The target is a thioesterase family protein from Fusobacterium, or possibly one domain of it. The site combines several strands, a short loop and the C-terminal helix, with hydrophobic side chains set among charged ones.

Target sequence: MKDGLKEGMKLTHTKIVGSEETAAKIASGTLEVYGTPYLVAFMEKTSLDIVAPFLDENESTVGIAMNMKHLRANKVGDEISCESTLVKIEGRKLTFEVKAMYKDIVIGEGVHERFVIDVNKFLSKLN

The starting design is a helical minibinder of 64 residues: SKKEEIKGLARSGIITDDDDLIDYAANMFDAGKLTKEEAYEVAKVIDKEFGTDDATKFFNDKFN

Predicted structure:
Amino acid sequence: MKDGLKEGMKLTHTKIVGSEETAAKIASGTLEVYGTPYLVAFMEKTSLDIVAPFLDENESTVGIAMNMKHLRANKVGDEISCESTLVKIEGRKLTFEVKAMYKDIVIGEGVHERFVIDVNKFLSKLN
Amino acid sequence: SKKEEIKGLARSGIITDDDDLIDYAANMFDAGKLTKEEAYEVAKVIDKEFGTDDATKFFNDKFN
């Protein structure tokens, strides 16, 4: 990894809930509301984007844990945000606190863990 | 604990490269978060899950 990654680094992403991101669309529920798997993906993306500028060319991260709660429903067209904070660096292991918001209302929150890997070695050893 | 975490990562299969787990265990030892005894214990679990003796050899070389 390149120098400069530090605990306390934050990133906030915003997005509009898309029609392809409903629970009904991905069979994670029956309602036309923002699907929990997409909120998880949004939290993961916001977290990995903190680290991406500091990765060497052949490095990536893999998600190893997500412990989150989906606290509020959202409709297609709602503008939501996610803030991720890198709260701990332990060698290859990275811990993030994630918080998603809609109009100052917390819609989801949790803790996400990622592990730094060498892409070619990781892929070559998949069974 | 760091010992149980590393054993869990090894057993889960989510980390496919034992070198990454060995490196993580070494970093945790250097940071004072594992004892020598714990490093050998996690090394045995890593080697069992990956079908090798590479972790045990690494810590033997590191400590001797």

Every structure and binding outcome here comes from computation, and none from measurement. Each mutant is built on, and compared with, the best design so far, called the template.

## Asp17 to Asn

Replacing Asp17 with Asn in a binder loop is predicted to strengthen binding. Asp17 forms salt bridges with the target's Lys121 and Lys125, whereas neutral Asn only rests against Lys121. Binder Asp18 also loses its bridge to Lys125. These losses do not explain the gain, though easing the crowding in this acidic stretch of the binder might. Asn17 joins the template.

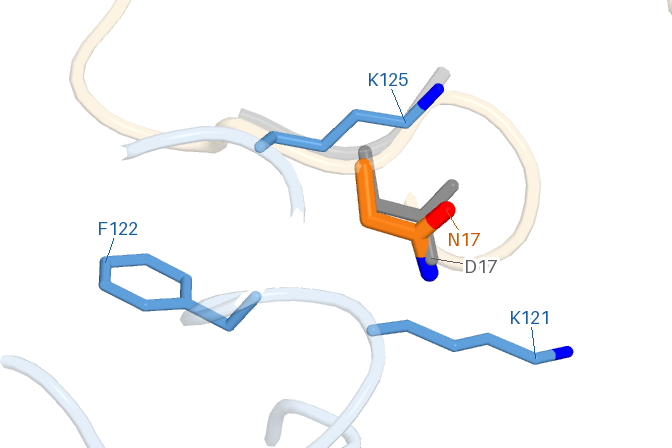
Asp17 to Asn near target Lys121, Phe122 and Lys125, with the old side chain gray, the new one orange and target residues blue. Only one of the repeated predictions is pictured each time, with dashes for its possible hydrogen bonds; only those that persist from model to model count as bonds in the text.

## Glu5 to Gln

Changing Glu5 to Gln in the binder's first helix is computed to be very unfavorable. Glu5 lies against the target's Lys93 and forms a salt bridge with it. Gln has a similar shape but no charge, and the mutant has no reliable pose, which suggests that the charge matters.

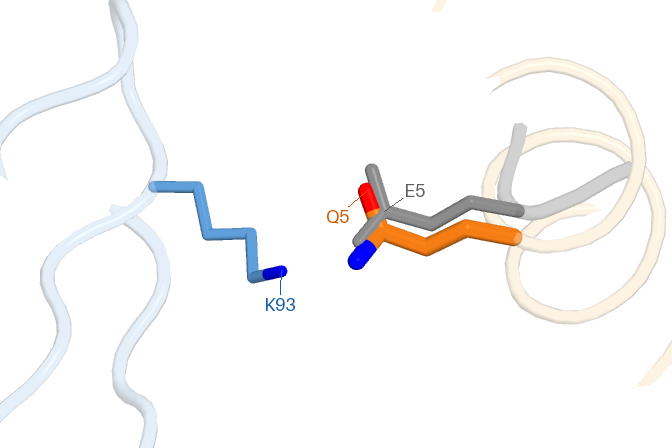
Glu5 to Gln beside target Lys93.

## Glu5 to Asp, Asp19 to Asn

Glu5 to Asp with Asp19 to Asn is predicted to weaken binding sharply. The first shortens the acid facing the target's Lys93, and the second neutralizes the acid paired with its Lys121. The complex cannot be modelled with confidence, and either replacement could be responsible.

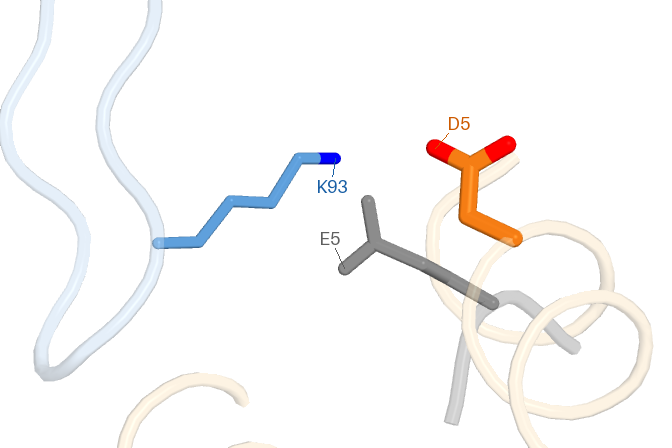
Glu5 to Asp next to target Lys93.

## Asn17 to Phe, Leu21 to Met

Asn17 to Phe and Leu21 to Met together are computed to be highly unfavorable. In the template, Asn17 touches the target's Lys121, while Leu21, in the second helix, only grazes its Phe115. With no trustworthy pose for the mutant, the contacts offer no explanation.

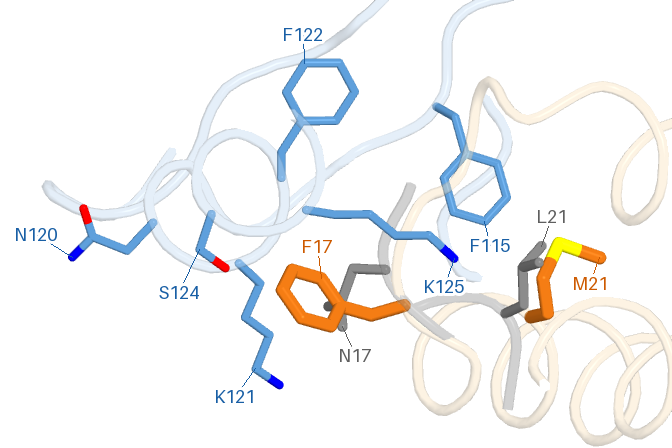
Asn17 to Phe and Leu21 to Met, with target Phe115, Lys121, Phe122 and Lys125.

## Asn27 to Gln, Phe59 to Trp

Pairing Asn27 to Gln with Phe59 to Trp is predicted to strengthen binding greatly. Gln27, in the second helix, keeps Asn's contact with the target's Gly91 and adds a hydrogen bond to the backbone of Arg92, plausibly through its longer reach. Binder Tyr24 trades contact with the target's Glu90 for Arg92. Position 59, in the fourth helix, has no steady target contact either way, but could act through the fold. The credit cannot be divided, and both enter the template.

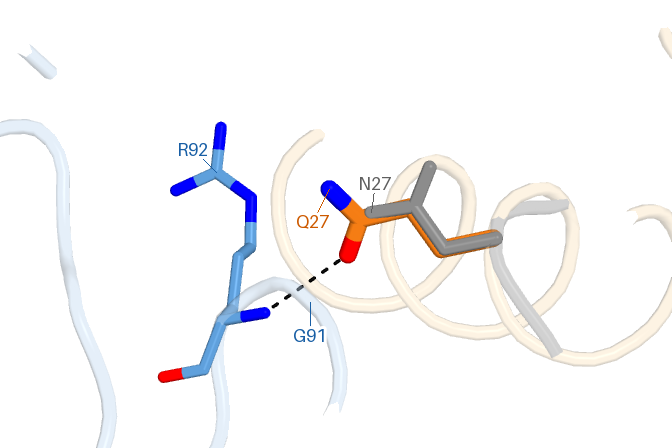
Asn27 to Gln by target Gly91 and Arg92.

## Asp20 to Gln, Gln27 to Thr

Asp20 to Gln plus Gln27 to Thr is predicted to weaken binding considerably. Gln20, in the second helix, still touches the target's Arg92, but gives up Asp's salt bridge to it and a hydrogen bond to the backbone of Asp118. The shorter Thr27 loses the bond to Arg92's backbone and hardly reaches Gly91. Either set of losses could matter.

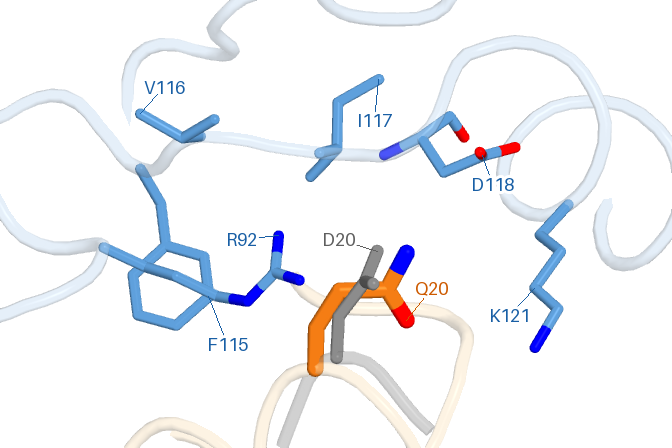
Asp20 to Gln among target Arg92, Phe115 and Asp118.

## Ile15 to Tyr, Thr16 to Val

The loop replacements Ile15 to Tyr and Thr16 to Val are computed to be strongly unfavorable, leaving no dependable pose. Ile15 normally meets the target's Phe115, while Thr16 touches Phe122 and Leu126 and hydrogen bonds to Phe122's backbone. Tyr may be too bulky, or Val may miss Thr's hydroxyl.

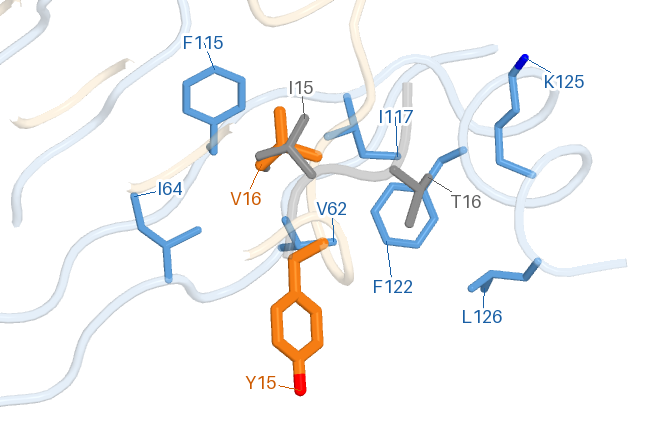
Ile15 to Tyr and Thr16 to Val, laid onto the earlier design's pose near target Phe115, Phe122 and Leu126.

## Glu5 to Asp, Met28 to Ile

Combining Glu5 to Asp with Met28 to Ile is predicted to weaken binding markedly. Asp5 keeps the salt bridge to the target's Lys93 but no longer lies along it. Ile28, in the second helix, touches the target's Glu90 as Met does, yet binder Lys33 loses its bridge to that residue. Keeping the charge at position 5 is not enough in this pairing.

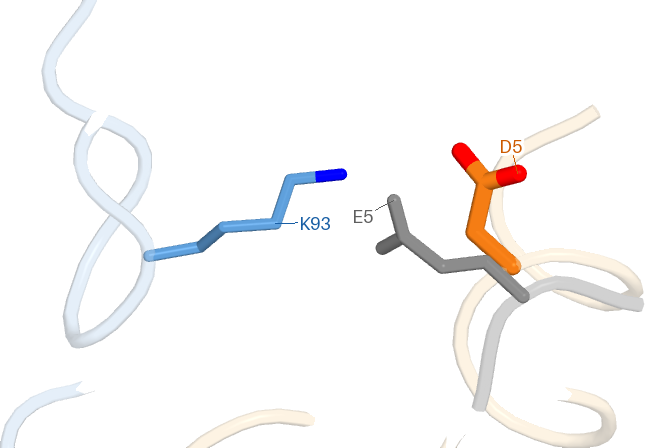
Glu5 to Asp alongside target Lys93.

## Lys2 to Asn, Met28 to Arg

Lys2 to Asn with Met28 to Arg is computed to be very unfavorable. Arg28 adds a salt bridge to the target's Glu90, but Asn2, in the first helix, cannot keep Lys2's bridge to it, and binder Lys33's goes too. The new pairing apparently fails to make up for the old ones.

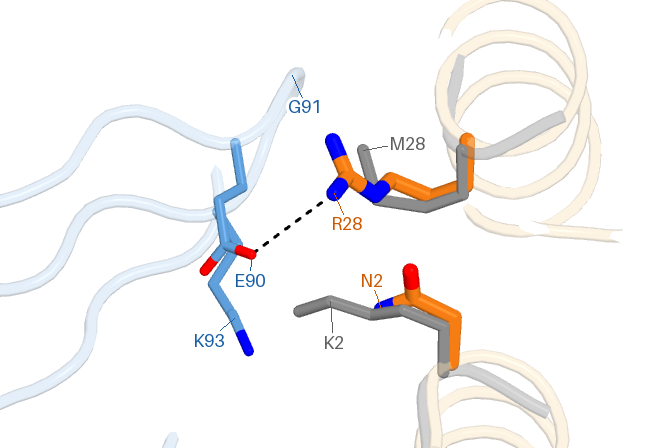
Lys2 to Asn and Met28 to Arg around target Glu90, Gly91 and Lys93.

## Glu5 to Met, Tyr24 to Phe

Together, Glu5 to Met and Tyr24 to Phe are predicted to weaken binding a great deal. Met5 touches the target's Lys93 without the salt bridge. Phe24, in the second helix, keeps Tyr's contacts with Arg92, Lys93 and Phe115. The lost charge is the likelier cause, given the Gln5 result, although Tyr's hydroxyl may count too.

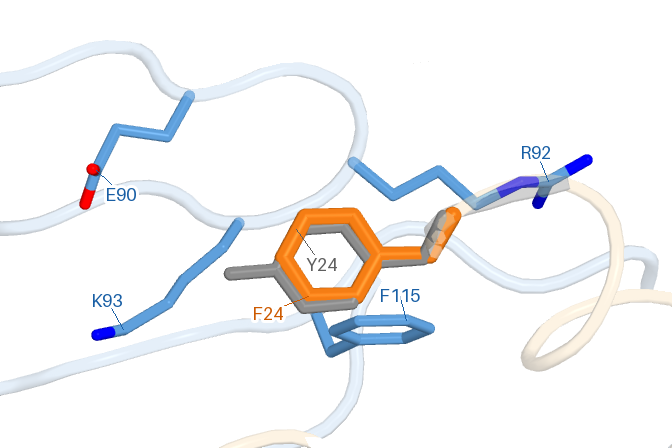
Tyr24 to Phe amid target Glu90, Arg92, Lys93 and Phe115.

## Asp20 to Val

On its own, Asp20 to Val is computed to be highly unfavorable. Val touches the target's Arg92 and Phe115, but its nonpolar side chain can form neither the salt bridge to Arg92 nor the hydrogen bond to Asp118's backbone. Binder Asn17 and Tyr24 also lose contacts. Hydrophobic contact alone seems a poor exchange here.

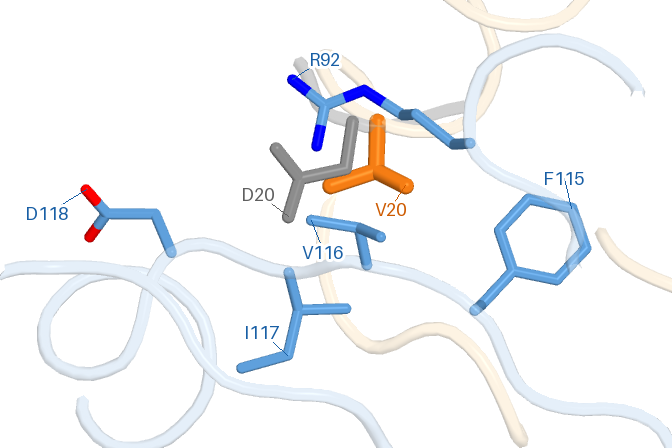
Asp20 to Val near target Arg92, Phe115 and Asp118.

## Ile14 to Lys, Asn17 to Phe

Ile14 to Lys alongside Asn17 to Phe is predicted to weaken binding substantially. Lys14, in the loop, stays against the target's Ile64 and adds a hydrogen bond to its backbone. Phe17 spreads beyond Lys121 to Phe122 and Lys125. However, binder Thr16 loses its bond to Phe122's backbone and its contact with Leu126, so the new contacts may displace more useful ones.

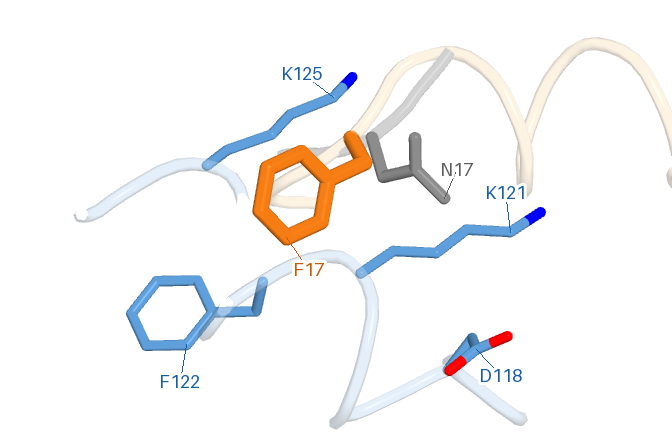
Asn17 to Phe with target Lys121, Phe122 and Lys125.

## Leu9 to Lys, Ile14 to Val

The mutant carrying Leu9 to Lys and Ile14 to Val is computed to be very unfavorable. Position 9, in the first helix, still meets the target's Phe115, and position 14 its Ile64, though binder Tyr24 leaves Arg92. The contacts explain little, but a charged Lys and a smaller Val may cover these hydrophobic residues less well.

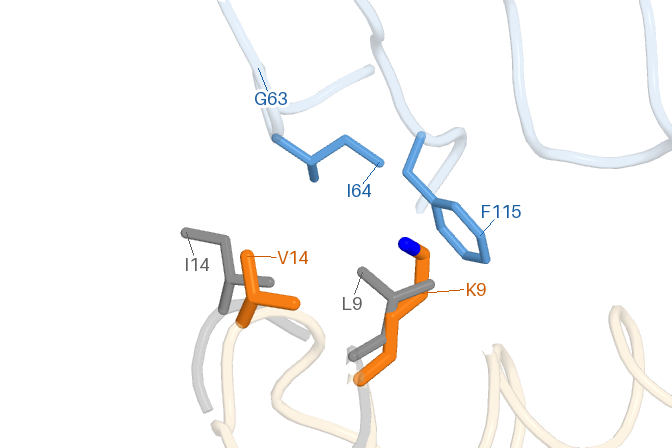
Leu9 to Lys and Ile14 to Val facing target Gly63, Ile64 and Phe115.

## Asp23 to Glu

Lengthening Asp23 to Glu in the second helix is predicted to weaken binding. Both acids touch the target's Arg92 and form a salt bridge with it, but binder Tyr24 loses contact with that arginine. The longer side chain perhaps holds Arg92 in a less suitable position.

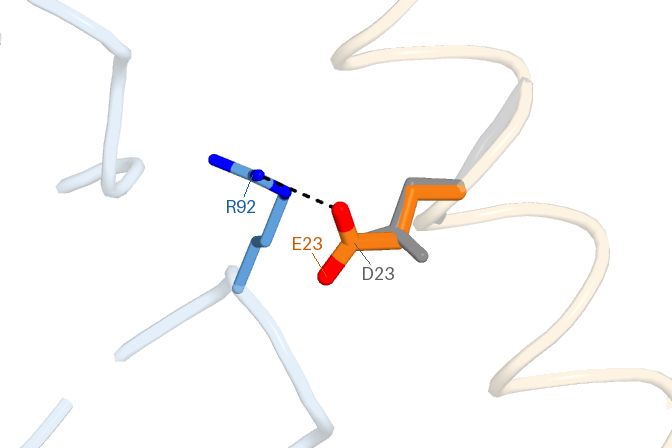
Asp23 to Glu beside target Arg92.

## Leu21 to Lys, Tyr24 to Phe

Leu21 to Lys with Tyr24 to Phe is computed to be strongly unfavorable, and no convincing pose emerges. Leu21 only brushes the target's Phe115, so it may mainly support the binder's fold, where a charge could be disruptive. Tyr24's loss of its hydroxyl, near the target's Arg92 and Lys93, could also contribute.

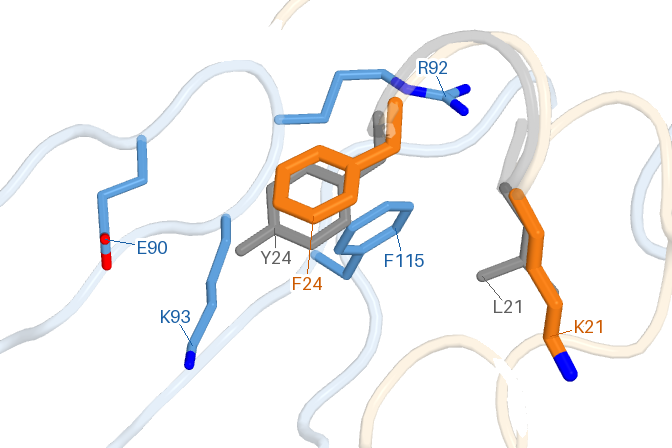
Leu21 to Lys and Tyr24 to Phe near target Arg92, Lys93 and Phe115.

## Asp20 to His, Asp54 to Glu

Asp20 to His together with Asp54 to Glu is predicted to strengthen binding. His20 gives up the target's Arg92, keeps the hydrogen bond to Asp118's backbone, and nestles against Ile117, Asp118, Lys121 and Phe122. Binder Asn17 gains a bond to Lys121's backbone and touches Lys125. A polar ring seems to suit this spot, preserving the bond that Gln and Val lose. Position 54, in the fourth helix, makes no lasting target contact before or after, but its effect is not separated out. Both go into the template.

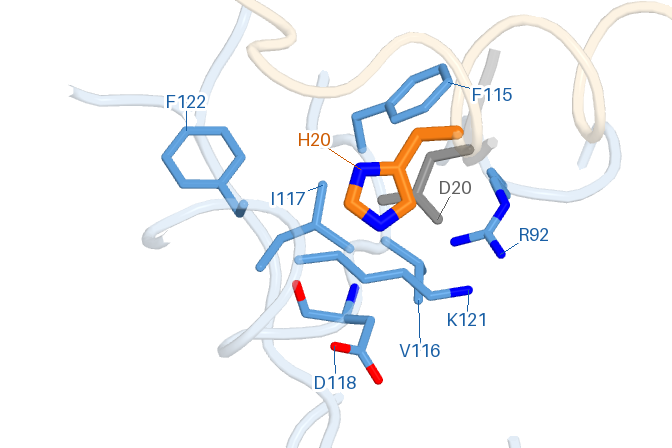
Asp20 to His among target Arg92, Ile117, Asp118, Lys121 and Phe122.

## Met28 to Val

Met28 to Val is predicted to weaken binding severely. Met28 rests against the target's Glu90, and the mutant has no credible pose. Short, branched Val may lack the reach, and it is also less suited to a helix.

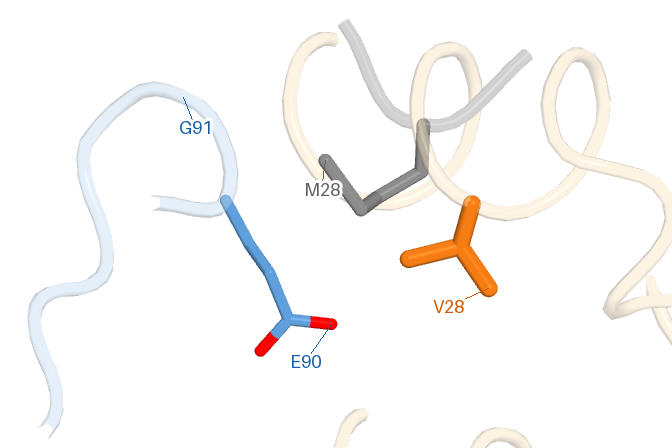
Met28 to Val by target Glu90 and Gly91.

## What this target wants

The best design carries Asn17, His20, Gln27, Glu54 and Trp59. Its interface is confidently modelled, and it is predicted to bind far better than the start.

Final sequence: SKKEEIKGLARSGIITNDDHLIDYAAQMFDAGKLTKEEAYEVAKVIDKEFGTDEATKFWNDKFN

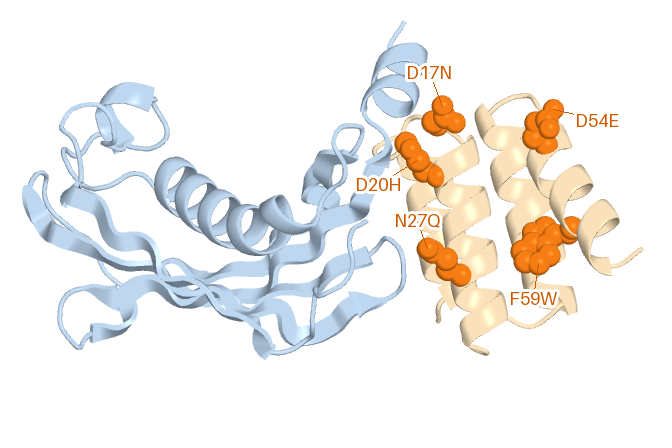
The final complex, with the target pale blue, the binder pale orange and side chains that differ from the start as orange spheres.

The predictions favor well-placed charges along the target's Glu90 to Lys93 stretch: binder Glu5 for Lys93, the short Asp23 for Arg92, and Lys2 and Lys33 for Glu90, with unbranched Met28 alongside. They also favor polar residues that reach the target's backbone: Thr16 at Phe122, Asn17 at Lys121, His20 at Asp118 and Gln27 at Arg92. Binder Ile14 covers the target's Ile64, while Ile15 and Tyr24 cover Phe115, although these positions are tested only in paired replacements.

The clearest things to avoid are neutralizing Glu5, lengthening Asp23, and putting Val at position 20 or 28. Extra salt bridges and contacts do not reliably help, and the predictions favor additions that leave the binder's hydrogen bonds to the target backbone intact.